# Reshaping a minibinder against a phage Mu protein F-like protein

The target is a phage Mu protein F-like protein from Selenomonadales, possibly a single domain of it: MGIKEDTEFTRQCGLRTIEQAKKAPGCKIRWALSNTHEEIDVCDQYAHGGVNGDGVYSPDECPPYPAHEGCKCCLILEPRPVSDILEWHKNPASHPDLEEWFQKNKDNL

The starting design is a 91-residue minibinder: RKRLKFILFYMKQNLESHLSNEKGFKSLDMYLENGEVRIKVIINGETRIYTYDEIIYLLRDDSNPYSSSAFKNASESELEEIFELLIEALQ

Predicted structure:
Amino acid sequence: MGIKEDTEFTRQCGLRTIEQAKKAPGCKIRWALSNTHEEIDVCDQYAHGGVNGDGVYSPDECPPYPAHEGCKCCLILEPRPVSDILEWHKNPASHPDLEEWFQKNKDNL
Amino acid sequence: RKRLKFILFYMKQNLESHLSNEKGFKSLDMYLENGEVRIKVIINGETRIYTYDEIIYLLRDDSNPYSSSAFKNASESELEEIFELLIEALQ
Repeated sequence: MGIKEDTEFTRQCGLRTIEQAKKAPGCKIRWALSNTHEEIDVCDQYAHGGVNGDGVYSPDECPPYPAHEGCKCCLILEPRPVSDILEWHKNPASHPDLEEWFQKNKDNL
Repeated sequence: RKRLKFILFYMKQNLESHLSNEKGFKSLDMYLENGEVRIKVIINGETRIYTYDEIIYLLRDDSNPYSSSAFKNASESELEEIFELLIEALQ
């Protein structure tokens, strides 16, 4: 498989991850460097970017993915913490953003 | 009941995120076998079935840079709780 076909597979995987993150309230995306990443480039900037410098972004603020042809970085889904889900289940008012999303989407689940 | 469906959605999303970037990934299904959670994954035409303990190991593997933090950071009691809800949702 050629570099263009590999890049297109990577692009499609990244698009799926971004779309999955948009489907769930509070879900983020993390830009992760490949284990084979050797040269410093824009991907290093993205992997250490975001509000906390940990490469975590909202799905609407994710840097352009892939960053370049032949990019081997991954977008990792970062769902809402388990504790948030448990708190919400016990007391829906504890997470009003999640409860609002749930009420809008419950019939499509 | 609808809130339990959200639990299914949440758990499936988490589990898929660990596997969907692998070339050849096709599907992930959750079900109960003798009251215990099983995860069926199809990758490269091969079927693999994970037990609860195997799922927890995958979700909490600190050495995997591609794992999400949601389950990695959860306490043992939180994991027990969410899996009990998952079992209820799968009934």

The site on the target includes a helical patch around Val82, Ile85, Trp88 and Phe102, and a neighboring strand and loop running from Cys74 to Pro81. The binder meets it with its first helix, its third helix and nearby loops. Every structure here is a model, and every effect on binding is computed from those models rather than measured.

## 1. What does Tyr10→Phe do?

The binder's Tyr10 lies in the first helix, against target Val82 and Ile85, and hydrogen-bonds to the backbone of Arg80 and Val82. Removing its hydroxyl is computed to be unfavorable. Phenylalanine still touches Ile85 and leans on Arg80, but cannot make those hydrogen bonds, which probably explains the loss.

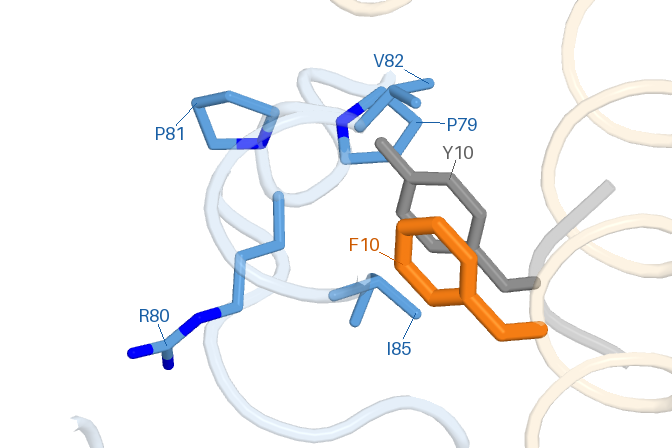
Tyr10→Phe beside target Arg80, Val82 and Ile85, with the old side chain gray, the new one orange and the target's residues blue. Each close-up shows one of several predicted models, with close polar atoms joined by dashes; the text follows the consensus of the predictions, so the two can differ.

## 2. How does Arg3→Leu + Glu78→Ile fare?

Binder Arg3, just before the first helix, rests on target Trp88, Pro92 and Phe102 and forms a salt bridge with Glu99. Binder Glu78, in the third helix, touches target Ser83 and Leu86. The mutant scores far below the running best. Its position on the target is too uncertain to read contacts from, and neither edit can be blamed alone.

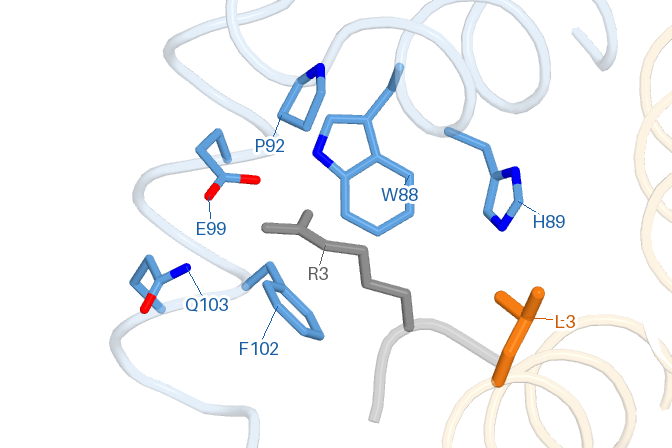
Arg3→Leu, overlaid on the earlier design's pose, near target Trp88, Glu99 and Phe102.

## 3. What comes of Phe9→Asp + Ser68→His?

In the first helix, binder Phe9 sits against target Lys23, Ala24 and Leu109, while loop residue Ser68 meets target Glu78. The calculation disfavors the pair. Aspartate only grazes Leu109, and histidine hardly reaches the target's strand. Putting a small charged group on a largely nonpolar surface is a plausible cost, though the two edits are not separated.

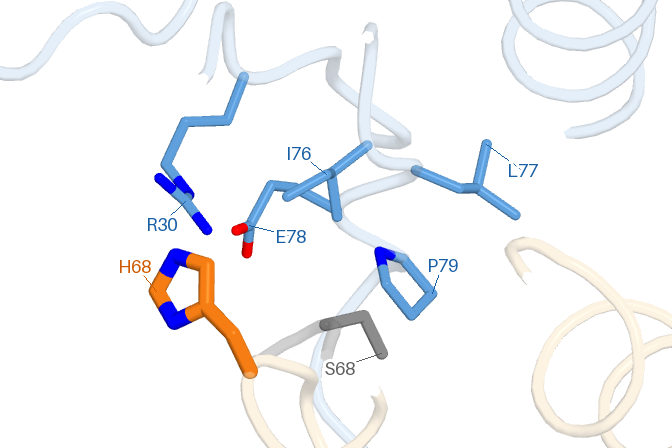
Ser68→His beside target Ile76, Leu77 and Glu78.

## 4. What happens with Phe71→Met?

Binder Phe71 reaches from a loop to target Val82. The mutant scores about level with the running best, so phenylalanine stays. Methionine keeps the contact, suggesting that a flexible nonpolar chain serves as well as a ring here.

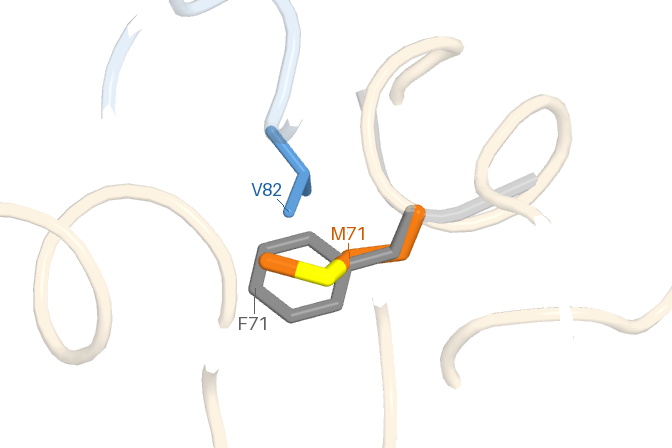
Phe71→Met next to target Val82.

## 5. What about Tyr10→Ser?

This edit puts a small hydroxyl-bearing residue in place of the binder tyrosine that meets target Arg80, Val82 and Ile85. The mutant is a far poorer predicted binder. Serine loses both the hydrogen bonds and the packing, and only brushes target Trp101. Taken with the phenylalanine mutant, this suggests that the ring both fills space and carries the hydroxyl out to the target's backbone.

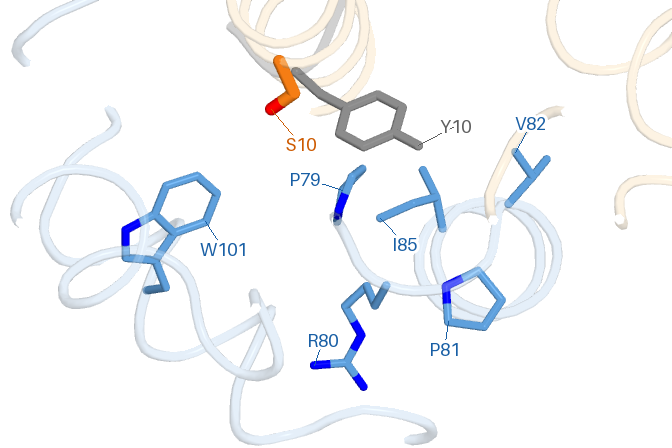
Tyr10→Ser with target Arg80, Val82, Ile85 and Trp101.

## 6. How does Ile82→Val compare?

Binder Ile82, in the third helix, nestles among target Val82, Ile85 and Leu86. Shortening it is computed to be unfavorable. Valine retains only Leu86, and the binder's Tyr10 also loses its hydrogen bond to target Val82. The extra methyl group seems to help fill this hydrophobic patch.

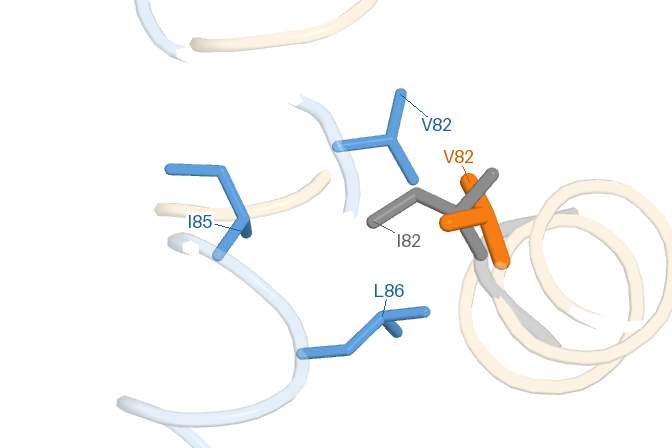
Ile82→Val facing target Val82, Ile85 and Leu86.

## 7. What is the effect of Lys23→His?

Binder Lys23 sits in a loop and lies against the target's Phe9. The calculation shows no real preference, and lysine is kept. Histidine touches the same ring, so this contact apparently does not require a long, charged side chain.

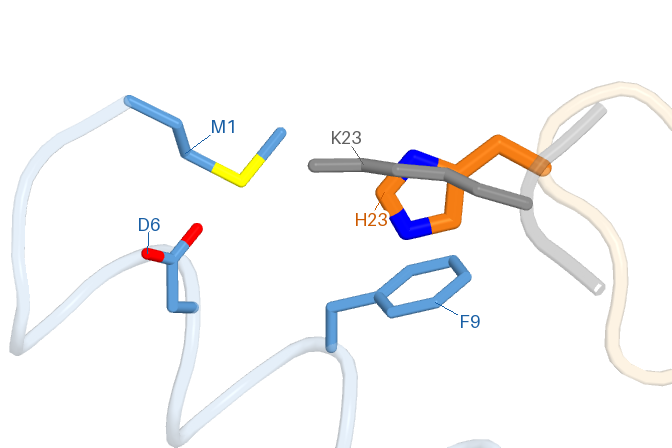
Lys23→His near target Asp6 and Phe9.

## 8. Where does Ala74→Glu land?

Binder Ala74 is a loop residue in contact with target Val82. The mutant scores below the running best. Glutamate gains a hydrogen bond to the Val82 backbone, but other contacts slip, including that of binder Glu78 with target Ser83. The new bond may not repay the cost of fitting a long, charged group here.

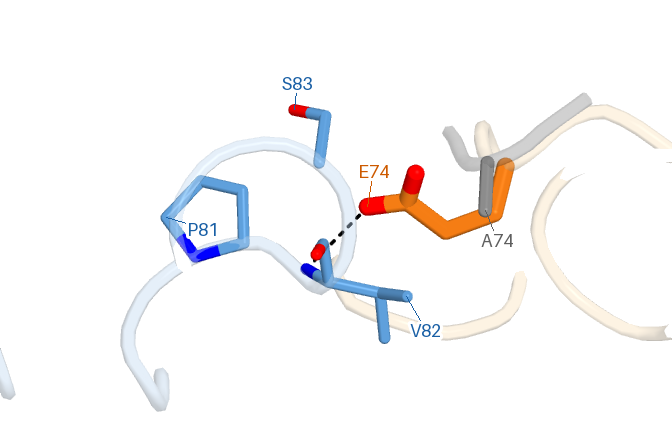
Ala74→Glu beside target Pro81, Val82 and Ser83.

## 9. Does Ile7→Val matter?

Binder Ile7, in the first helix, makes only glancing contact with target Ile85. Predicted binding is essentially unchanged, and the edit is not kept. Valine is just as marginal, which may be why the trim that costs something at binder position 82 goes unnoticed here.

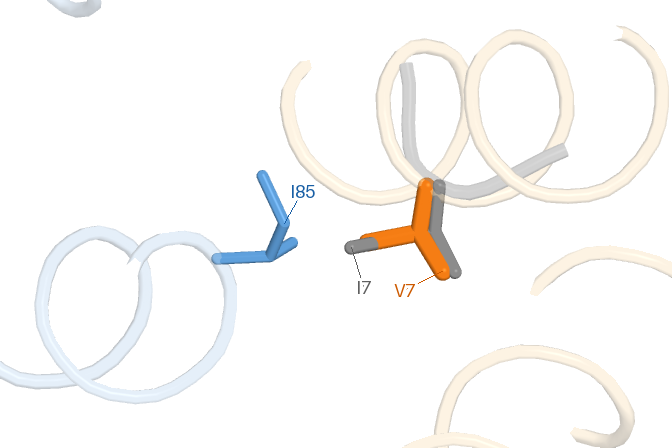
Ile7→Val near target Ile85.

## 10. How is Arg3→Met received?

This edit removes the charge from the binder arginine that pairs with target Glu99 and rests on Trp88, Pro92 and Phe102. The mutant roughly ties with the running best and is set aside. Methionine lies against Trp88 and His89, so the salt bridge appears dispensable, at least when other contacts replace it.

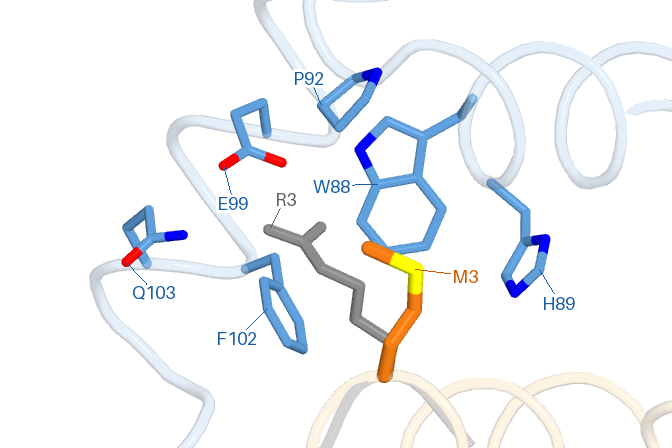
Arg3→Met among target Trp88, His89, Glu99 and Phe102.

## 11. What follows from Arg3→His + Ala70→Ser?

Binder Arg3, with its aromatic neighbors and salt bridge to target Glu99, now changes together with Ala70, a loop residue touching target Pro79. The calculation favors this mutant, which becomes the running best.

Histidine sits against target Trp88, His89 and Phe102 and hydrogen-bonds to His89 and Glu99. Serine hydrogen-bonds to the target backbone at Arg80. A polar ring suits a mixed aromatic and polar site, and a small hydroxyl suits exposed backbone, so either edit or both could be responsible.

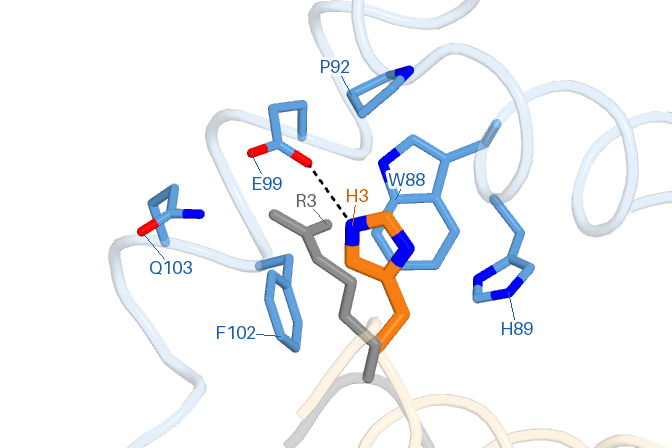
Arg3→His among target Trp88, His89, Glu99 and Phe102.

## 12. What does Ile87→Val change?

Binder Ile87 belongs to the third helix and has no lasting contact with the target. The edit is computed to be about neutral and is not carried forward. Valine also stays out of the interface, as expected of a smaller residue in the same place.

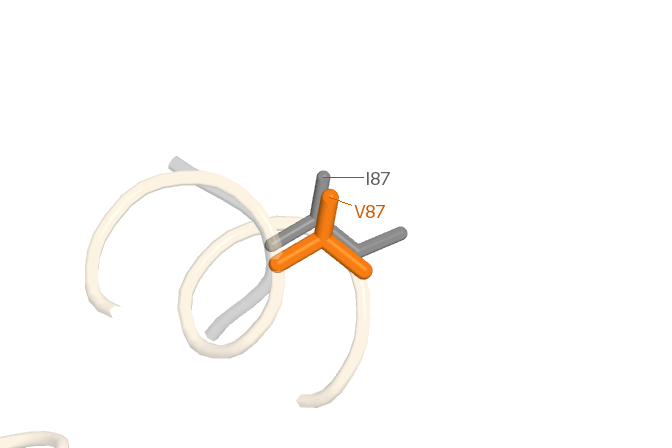
Ile87→Val, with no target residue close enough to draw.

## 13. And Phe71→Leu?

The binder's loop phenylalanine, still touching target Val82, is exchanged for a branched aliphatic residue. The mutant scores about the same as the running best, which stands. Leucine scarcely reaches Val82, so this particular contact probably contributes little.

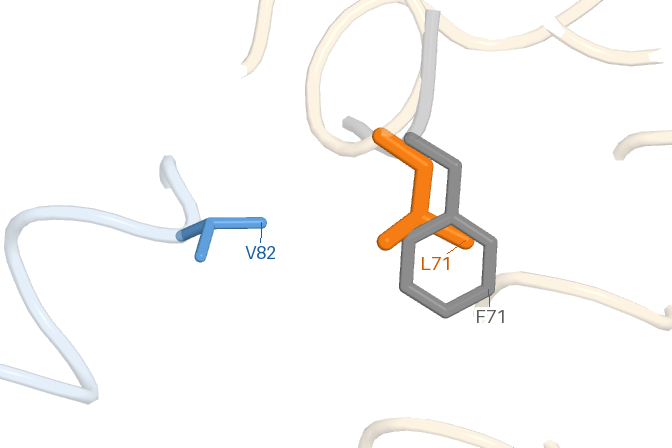
Phe71→Leu next to target Val82.

## 14. What happens with Asn21→His?

Binder Asn21, in the loop after the first helix, skims target Phe9, Cys13, Arg16, Thr17 and Leu75. The mutant is a better predicted binder and takes over as the running best.

Histidine itself only brushes target Phe9, Cys13, Leu75 and Ile76, so its own contacts do not explain the gain. The effect may be indirect: binder Ser20 gains a hydrogen bond to target Arg16, and binder Ser70 gains a backbone-to-backbone bond with target Val82, although binder Tyr66 loses contacts.

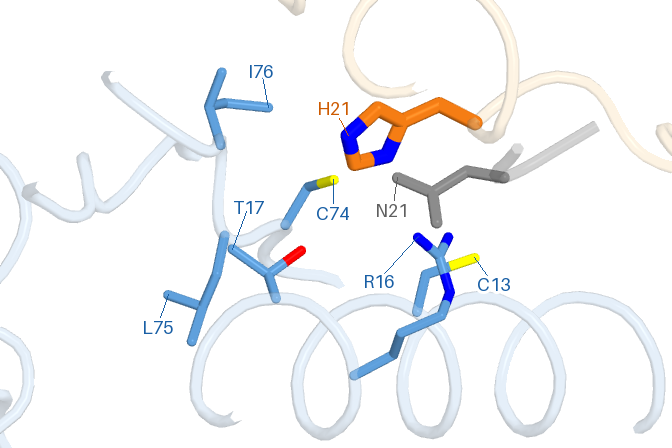
Asn21→His near target Cys13, Arg16, Leu75 and Ile76.

## 15. How does Gln13→Leu fare?

Binder Gln13, in the first helix, rests on target Leu77. Its starting hydrogen bond to the backbone of target Gln20 is already absent in the running best. The edit is computed to be favorable and is carried forward. Leucine touches both Leu77 and Pro79, and these nonpolar neighbors likely suit a hydrocarbon side chain better than an amide.

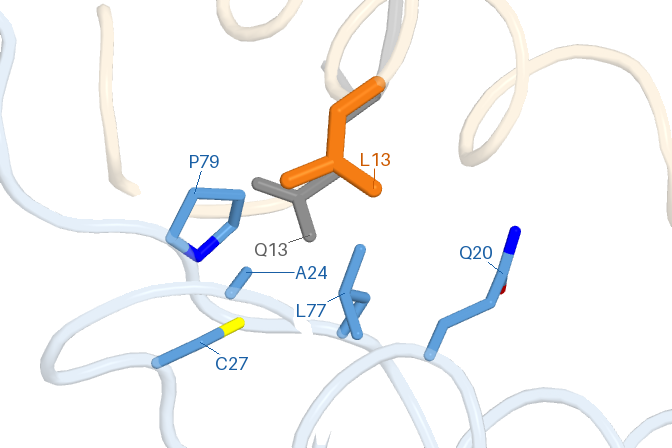
Gln13→Leu with target Gln20, Leu77 and Pro79.

## 16. What does Phe9→Arg + Phe71→Tyr do?

Binder Phe9 now lies against target Ala24, Trp101 and Leu109, and binder Phe71 against target Val82. The calculation strongly disfavors the mutant.

Arginine keeps Leu109 and hydrogen-bonds to the backbone of target Asn108, but gives up Ala24 and Trp101. Tyrosine still meets Val82. Since position 71 tolerates methionine and leucine, the charge at position 9 is the likelier cause, though neither edit is tested alone.

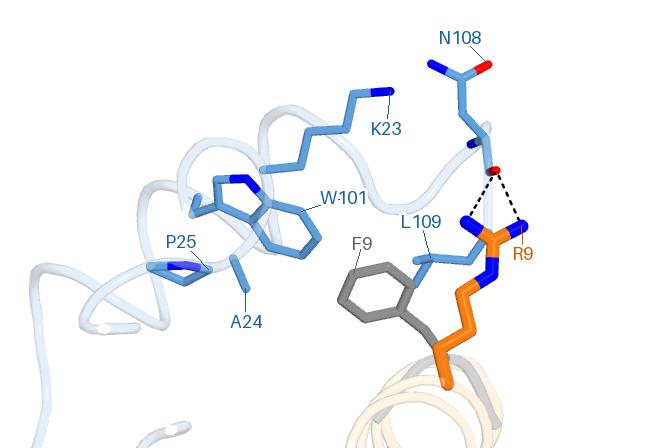
Phe9→Arg near target Ala24, Trp101, Asn108 and Leu109.

## 17. What comes of Ala74→Lys?

In the running best, binder Ala74 is only just in touch with target Val82. The lysine mutant scores below that design. Its side chain skims target Pro81, Val82 and Ser83, while binder Glu78 again loses target Ser83. Both charges are disfavored at position 74, so bulk or charge in general seems to be the problem, whatever the sign.

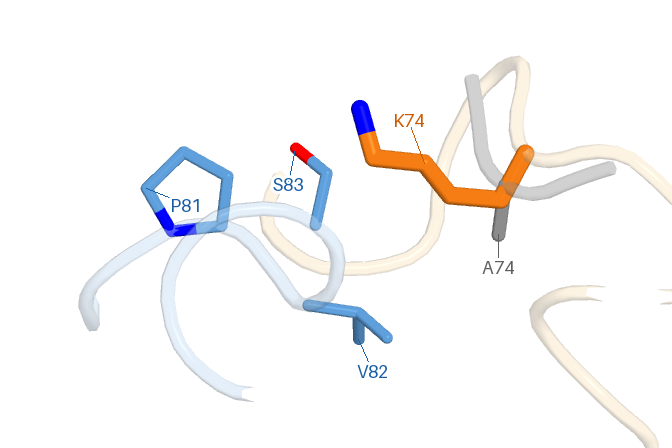
Ala74→Lys beside target Pro81, Val82 and Ser83.

## What this target wants from a binder

The best design overall carries Arg3→His + Gln13→Leu + Asn21→His + Ala70→Ser. It scores far above the start, and its interface is modelled with confidence.

Its sequence is: RKHLKFILFYMKLNLESHLSHEKGFKSLDMYLENGEVRIKVIINGETRIYTYDEIIYLLRDDSNPYSSSSFKNASESELEEIFELLIEALQ

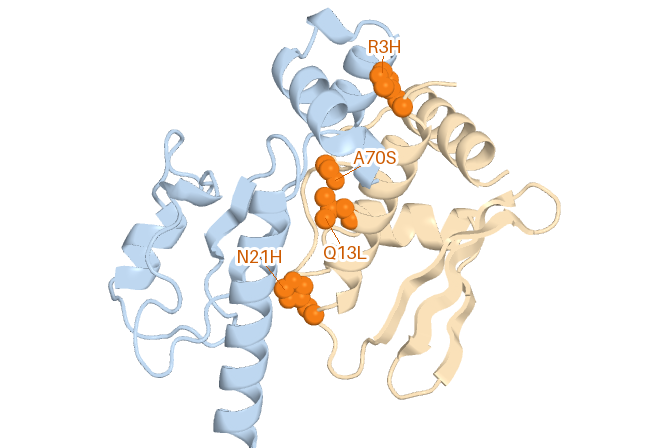
The final complex, with the target pale blue, the binder pale orange and side chains that differ from the start as orange spheres.

The predictions favor a nonpolar face on the binder's first helix. Leucine suits position 13, over target Leu77 and Pro79. Phe9 and the unedited Phe6 cover the surface around target Trp101 and Leu109. Position 10 calls for tyrosine, whose ring meets target Val82 and Ile85 while its hydroxyl reaches the backbone. In the third helix, isoleucine is preferred to valine at position 82.

Around this core, the calculation favors histidine at binder position 21, and histidine at 3 together with serine at 70. The unedited binder residues Ser67 and Ser69 hydrogen-bond to target Arg30 and Glu78, respectively. Binder positions 7, 23, 71 and 87 tolerate the single edits tried.

The predictions argue against shrinking binder Tyr10 or Ile82, placing long charged residues at 74, and combining Arg3→Leu with Glu78→Ile. They also caution against a charge at binder position 9, although that evidence comes only from paired edits.